The target is a PBDC1 homolog from Dikarya, possibly one domain of it: MSVPNTFDPENAQNLEDMEKQFAVKAVQQMTTYWSLLETRRGSSLRLTKMDDEIYEHFMETFPEFDPAATINEDEMKSKAGKERWRSFLMAYDKKVEDYNFGTLLRANPKFEYGEKETIFSVRMQFYAIEIARNRAGLNDWVYERAHPGEKKDSS

The starting design is an 87-residue minibinder: ETLMERAKRSMEKIVKEKTPENIIEFIEQLIKLVKENLKYFPKYEYYGHKYALLQVKTKKKIPKEGKPLVIFLVALYNHIISVLKSN

The predicted pose of the binder on its target:
């Protein structure tokens, strides 16, 4: 007698394990990034192999973007906002690993991660915005707070 | 109507009190909200949301420290609401 459904307990368990990793990966990416900012100044960080290309493309696509400003989530996720971001991120399909993965993004570079301060975004949105924040030196305070006896200006 | 209001109340509850029971309740409200509006969630965006919610619901991986999970869940809730307001 053959089993009519194709359900396989071993395959179901393996698929379930894969599903468990997505939430863990987003939280772990958040905590890893924060740890990186605490360990090195953001202005000296590289986030991808393509940071220069991503930054130039971002400035071209969103010339009005102010890296110091608080992101308005409703504008970012409006119909027009989503269309512009979709156009931007699709350029990285097959070029950046996990380019469209759910990723946690602080709304403002002066914030820590928190319930009121965190936006659910896409990996390429995170890279574009955090590269701009890092290059403007806006995340350096995280490192300096973690190393209070080492404050040295960097230009 | 009522799903959105229940989800909001549940979100406010987990921000104030991050117990496993409150977190599970919120996850269930998020699942209901997404299921009733499934057509508005493109496969890429929904893929991460759906699987994240399913994993936590099974109680196999409810973390002892609730704060990072609550940050994720509230960010996800706000994303879901933003998608629904756009449609």
């Amino acid at each position: 007698m053959s089993v009519p459904n194709t359900f396989d307990p071993e395959n179901a368990q393996n698929l379930e394990d894969m599903e468990k990793q997505f939430a863990v990966k987003a939280v772990q990416q958040m905590t890893t990034y924060w740890s990186l900012l605490e360990t090195r100044r953001g202005s000296s960080l590289r986030l991808t192999k393509m940071d220069d290309e991503i930054y130039e493309h971002f400035m071209e696509t969103f010339p009005e973007f102010d890296p110091a400003a608080t992101i308005n989530e409703d504008e970012m996720k409006s119909k027009a906002g989503k269309e512009r971001w979709r156009s931007f991120l699709m350029a990285y399909d097959k070029k950046v690993e996990d380019y469209n993965f759910g990723t946690l993004l602080r709304a403002n570079p002066k914030f820590e991660y928190g319930e009121k301060e965190t936006i659910f975004s896409v990996r390429m949105q995170f890279y574009a915005i955090e590269i701009a924040r890092n290059r403007a030196g806006l995340n350096d305070w995280v490192y300096e707070r973690a190393h209070p006896g080492e404050k040295k200006d960097s230009s | 109507e009522t799903l959105m209001e229940r989800a909001k109340r549940s979100m406010e509850k987990i921000v104030k009190e991050k117990t496993p029971e409150n977190i599970i309740e919120f996850i269930e409200q998020l699942i209901k909200l997404v299921k009733e509006n499934l057509k508005y969630f493109p496969k890429y965006e929904y893929y991460g949301h759906k699987y994240a919610l399913l994993q936590v619901k099974t109680k196999k991986k409810i973390p002892k420290e609730g704060k990072p999970l609550v940050i994720f869940l509230v960010a996800l809730y706000n994303h879901i609401i933003s998608v629904l307001k756009s449609n």

The site has a hydrophobic patch, including target F22, A23, A26, V27, L104 and F120, with charged neighbours such as E19, K77 and E115. The binder meets it mainly through helices 3 and 4. All structures and binding effects here are computed, and only experiments could confirm them. Each round makes replacements in the template, the best binder so far.

Does A75K help or hurt?

Result: It hurts predicted binding badly. In helix 4, binder A75 rests against target T118 and F120. With lysine there, the binder cannot be placed reliably on the target. A long, charged side chain probably does not fit where a methyl group meets an aromatic ring. The template keeps A75.

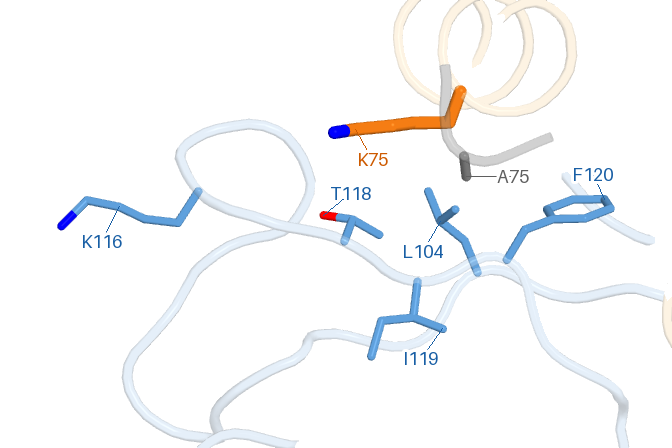
A75K, with the old side chain in gray, the new one in orange, and target residues including L104, T118 and F120 in blue. Here and below, any dashes link polar atoms that lie close in one sampled model; the text follows the consensus of the predictions, so the two can differ.

Does K18R/I71V strengthen or weaken the complex with the target?

Result: It does neither, as modelled. At binder loop position 18, arginine keeps lysine's salt bridge to target E115. In helix 4, valine keeps isoleucine's contacts with target G114, E115 and T118 and adds M30. Both replacements preserve the chemistry, which may explain the tie, and neither is kept.

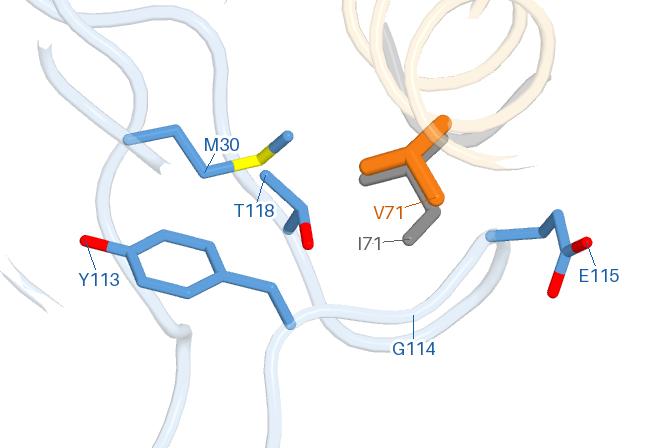
I71V beside target M30, G114, E115 and T118.

Good or bad for binding: Q55K/N78R?

Result: Good, by prediction. In helix 4, binder N78 only grazes target E73, whereas arginine forms a salt bridge with it and hydrogen-bonds to the target backbone at E115 and T118. Position 55, in helix 3, makes marginal contact before and after. Arginine's long reach and multiple donors make it the likelier cause, though the replacements arrive together and the binder shifts. Both enter the template.

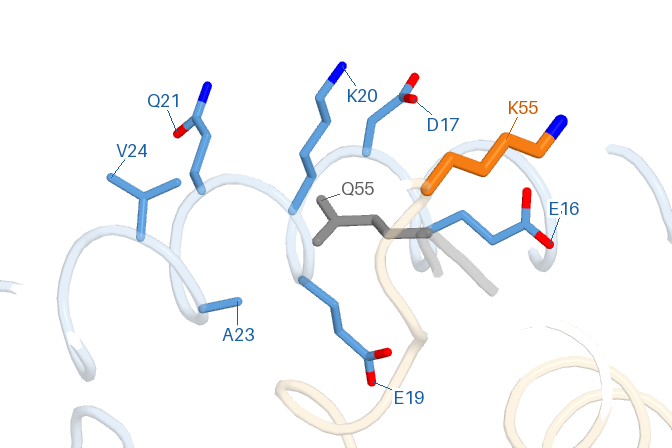
Q55K near target E16, E19 and K20.

Does E45I help or hurt?

Result: Neither, in the computed complex. Binder E45, in helix 3, has no lasting contact with the target. Isoleucine reaches target F22 as the binder shifts, but this reasonable hydrophobic pairing brings no clear gain. The template stays as it is.

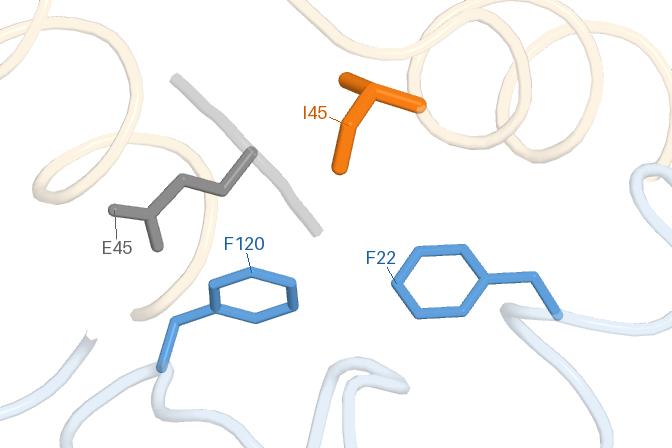
E45I near target F22 and F120, with the old binder laid onto the new pose.

Does F72V/R78K strengthen or weaken the complex?

Result: It weakens the predicted complex. Binder F72, in helix 4, spans target A23, A26, V27, L104 and F120, and the smaller valine loses A23 and F120. Lysine at 78 still hydrogen-bonds to the target backbone but lacks arginine's salt bridge to E73. Either loss could matter, and the template keeps F72 and R78.

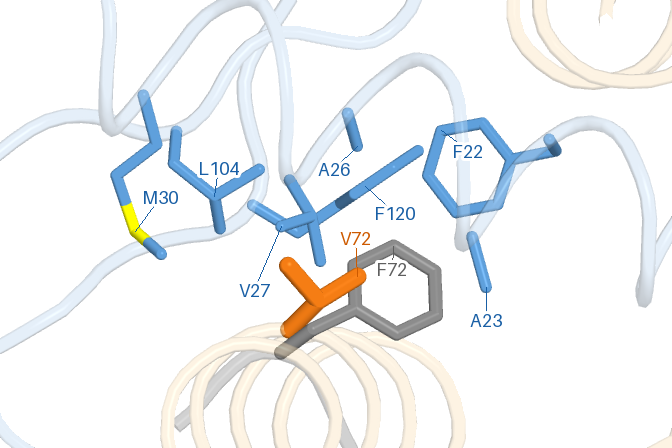
F72V among target A23, A26, V27, L104 and F120.

Good or bad for binding: R78I/V83D?

Result: Very bad, by prediction. No dependable bound arrangement emerges. Isoleucine's side chain cannot supply the salt bridge or hydrogen bonds of binder R78. Further along helix 4, V83 only brushes target K82, and aspartate there might unsettle the helix. This round cannot separate the two effects, and both replacements are dropped.

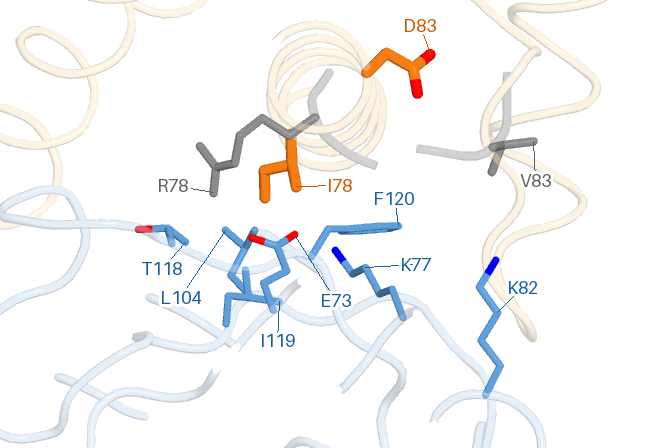
R78I/V83D with target E73, K77, K82 and T118.

Does Y47K/A75I help or hurt?

Result: It hurts the modelled binding severely. Binder Y47, in helix 3, has no consistent target contact in this template, while A75 lies against target T118 and F120. The variant finds no convincing placement. Since lysine at 75 also fares badly, crowding there is a plausible cause. The template is unchanged.

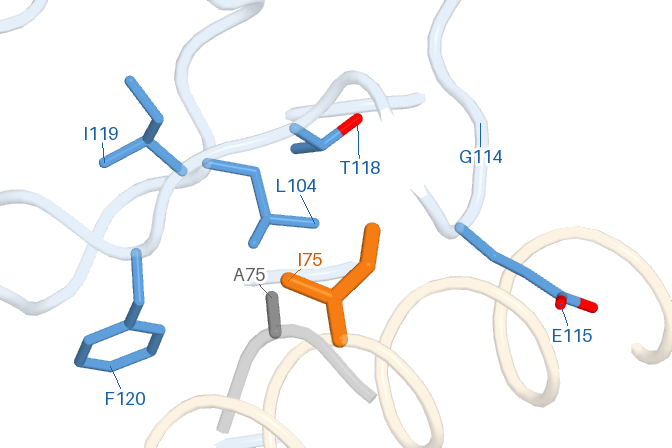
A75I beside target L104, T118 and F120.

Does I62S/G66L strengthen or weaken the complex?

Result: It strengthens the computed complex. Neither loop position 62 nor position 66 in helix 4 steadily touches the target, before or after. The binder shifts, and its H79 stops packing against target K77, so the contacts do not explain the gain. Perhaps leucine supports the helix better than glycine, or serine suits the loop. Both join the template.

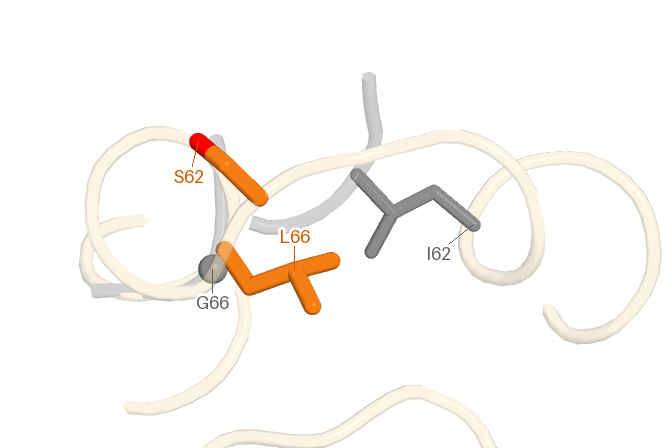
I62S/G66L, with the old binder laid onto the new pose and no target residue close enough to draw.

Good or bad for binding: E45I/L54K?

Result: Neither good nor bad, as predicted. In helix 3, isoleucine at 45 only skims target F22, and lysine at 54 gives up leucine's contact with target A23. The binder resettles, bringing its Y44, Y47 and Y51 against target F22, E19 and K20, respectively. Gains and losses may cancel, and the pair is set aside.

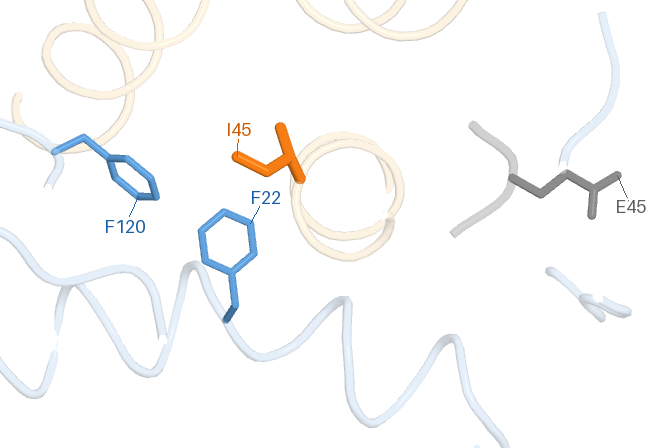
E45I beside target F22 and F120, with the old binder superimposed on the new pose.

Does H49L help or hurt?

Result: It helps predicted binding. Neither histidine nor leucine at this helix 3 position holds a target contact. The binder moves, however, so that its Y44 and E45 meet target F22 and its Y51 meets target K20. The benefit seems indirect, perhaps from a change in how helix 3 sits. L49 enters the template.

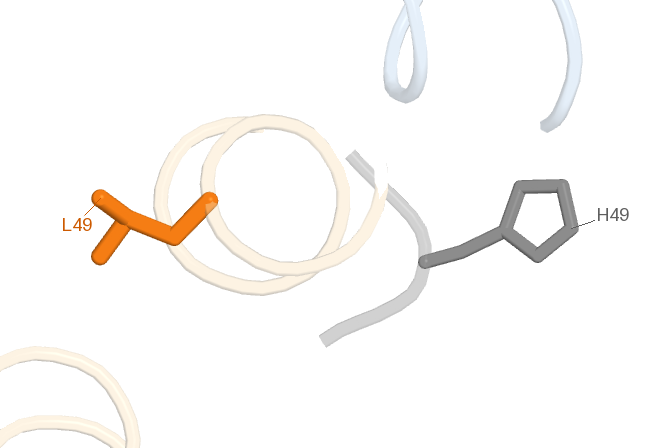
H49L, with the old binder overlaid on the new pose and no target residue near enough to show.

Does G48R strengthen or weaken the complex?

Result: It weakens the modelled complex. Binder G48, in helix 3, lightly touches target E19, K20 and F22. Arginine also makes only glancing contacts, while binder Y44 and E45 lose their packing against target F22. Its bulk probably holds these neighbours away from the ring. The template keeps glycine.

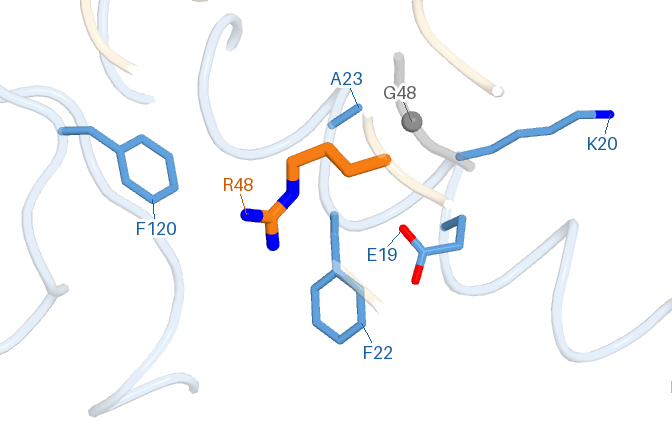
G48R near target E19, F22, A23 and F120.

Good or bad for binding: I14A/K55Q?

Result: Neither, by prediction. Binder positions 14, in helix 1, and 55, in helix 3, have no sustained target contact before or after. Restoring Q55 at no apparent cost supports the idea that R78 accounts for the gain from Q55K/N78R. The template does not change.

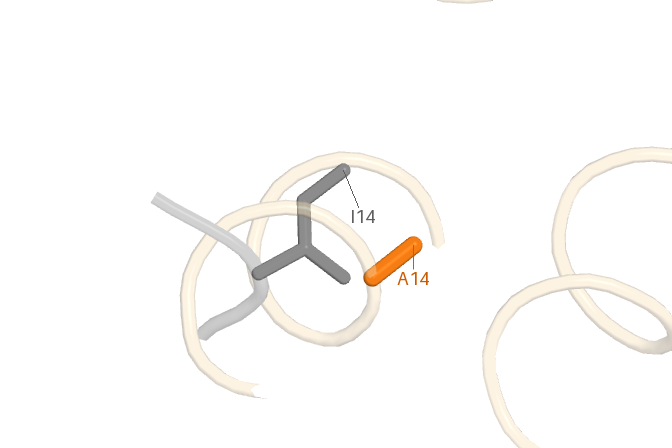
I14A, with no target residue close enough to draw.

Does Y47E/S82Q help or hurt?

Result: Neither, as computed. Binder Y47 now leans on target E19, whereas glutamate hardly reaches it, which may limit repulsion between the two acids. In helix 4, glutamine at 82 rests against target K77 as serine does. Neither replacement is carried forward.

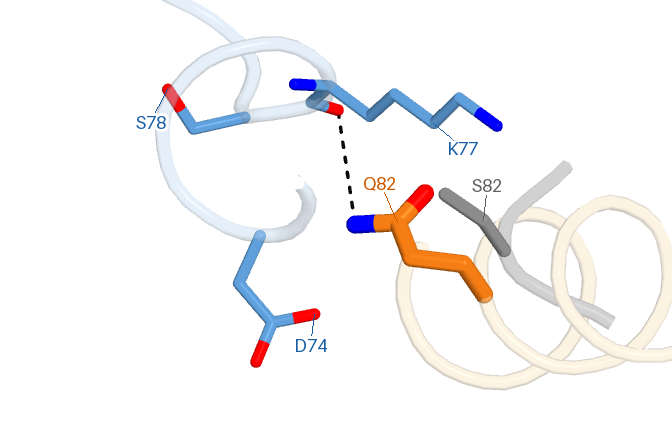
S82Q beside target D74, K77 and S78.

Does I14A/E45I/Y47K/K55Q strengthen or weaken the complex?

Result: It strengthens the predicted complex. Where tyrosine at 47 simply lies against target E19, lysine forms salt bridges with E16 and E19 and touches K20. Isoleucine at 45 keeps glutamate's contact with target F22 and adds F120. Elsewhere, binder Y44 gains a hydrogen bond to the backbone of target G102, and binder P68 meets target V27. Positions 14 and 55 remain out of contact.

I14A/K55Q is neutral alone, as is E45I on an earlier template, so the charge pairing at 47 is a likely contributor, though no round isolates it. Its presence here also points to A75I as the trouble in Y47K/A75I. All four replacements enter the template.

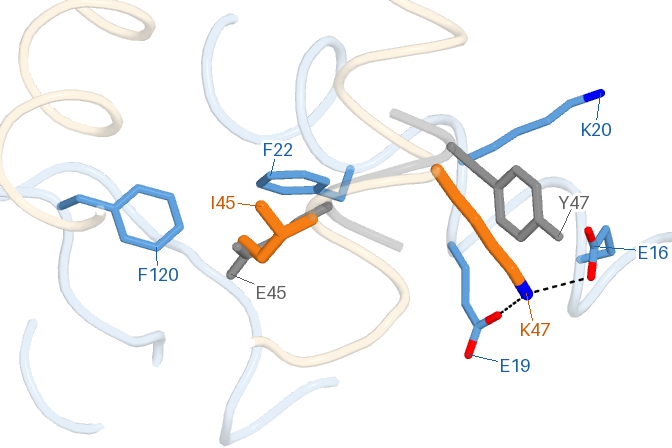
Y47K/E45I with target E16, E19, K20, F22 and F120.

Good or bad for binding: Y44F/K47R/F72Y/L76A?

Result: Very bad, as modelled. In helix 3, phenylalanine at 44 lacks tyrosine's hydroxyl, and the hydrogen bonds to the target backbone at N100 and G102 disappear. Arginine at 47 keeps the charge yet loses both salt bridges. In helix 4, tyrosine at 72 retains most contacts but loses target F22, and alanine at 76 scarcely reaches target F120, which leucine covers. The blame cannot be divided among them, and none is kept.

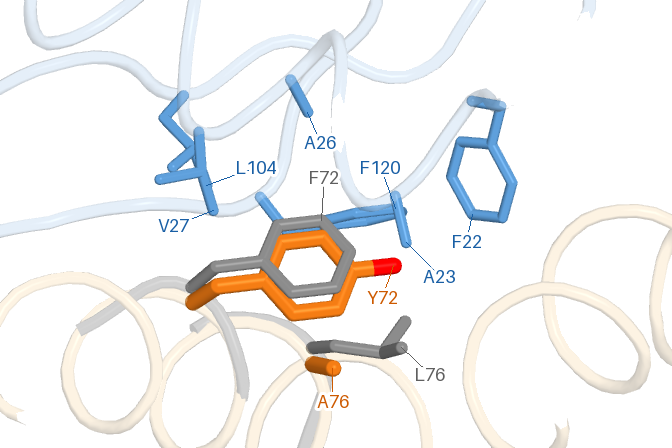
F72Y/L76A among target F22, A23, V27, L104 and F120.

The best design carries I14A/E45I/Y47K/H49L/I62S/G66L/N78R and is predicted to bind far better than the start: ETLMERAKRSMEKAVKEKTPENIIEFIEQLIKLVKENLKYFPKYIYKGLKYALLQVKTKKKSPKELKPLVIFLVALYRHIISVLKSN

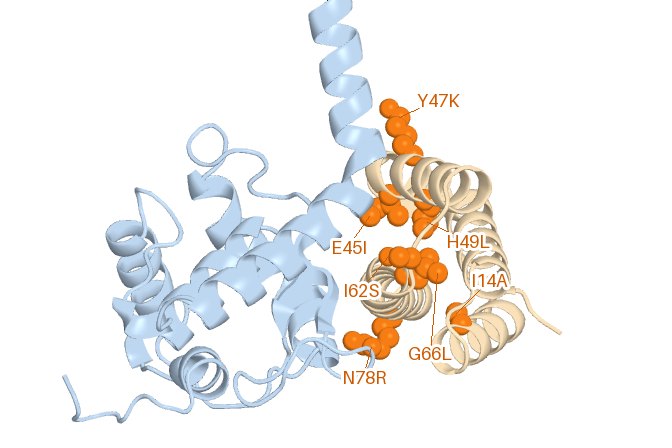
The whole final complex, with the target in pale blue, the binder in pale orange and side chains that differ from the start as orange spheres.

What, then, does this target want from a binder? The predictions favor a hydrophobic centre, with binder F72 spread across the patch, I71 beside target M30, and I45, L76 and a small A75 against target F120. Around it, they favor polar groups with the reach to find a partner: binder R78 for target E73 and nearby backbone, K47 for target E16 and E19, Y44 for the target backbone at N100 and G102, and lysine or arginine at 18 for target E115. Away from the interface, they favor binder L49 and the pair S62 and L66.

They disfavor bulky side chains at binder positions 48 and 75, along with combinations that shrink 72 or 76 or remove R78. Even conservative replacements at 44, 47 and 78 call for caution, because a similar shape or the same charge need not preserve the modelled bonds.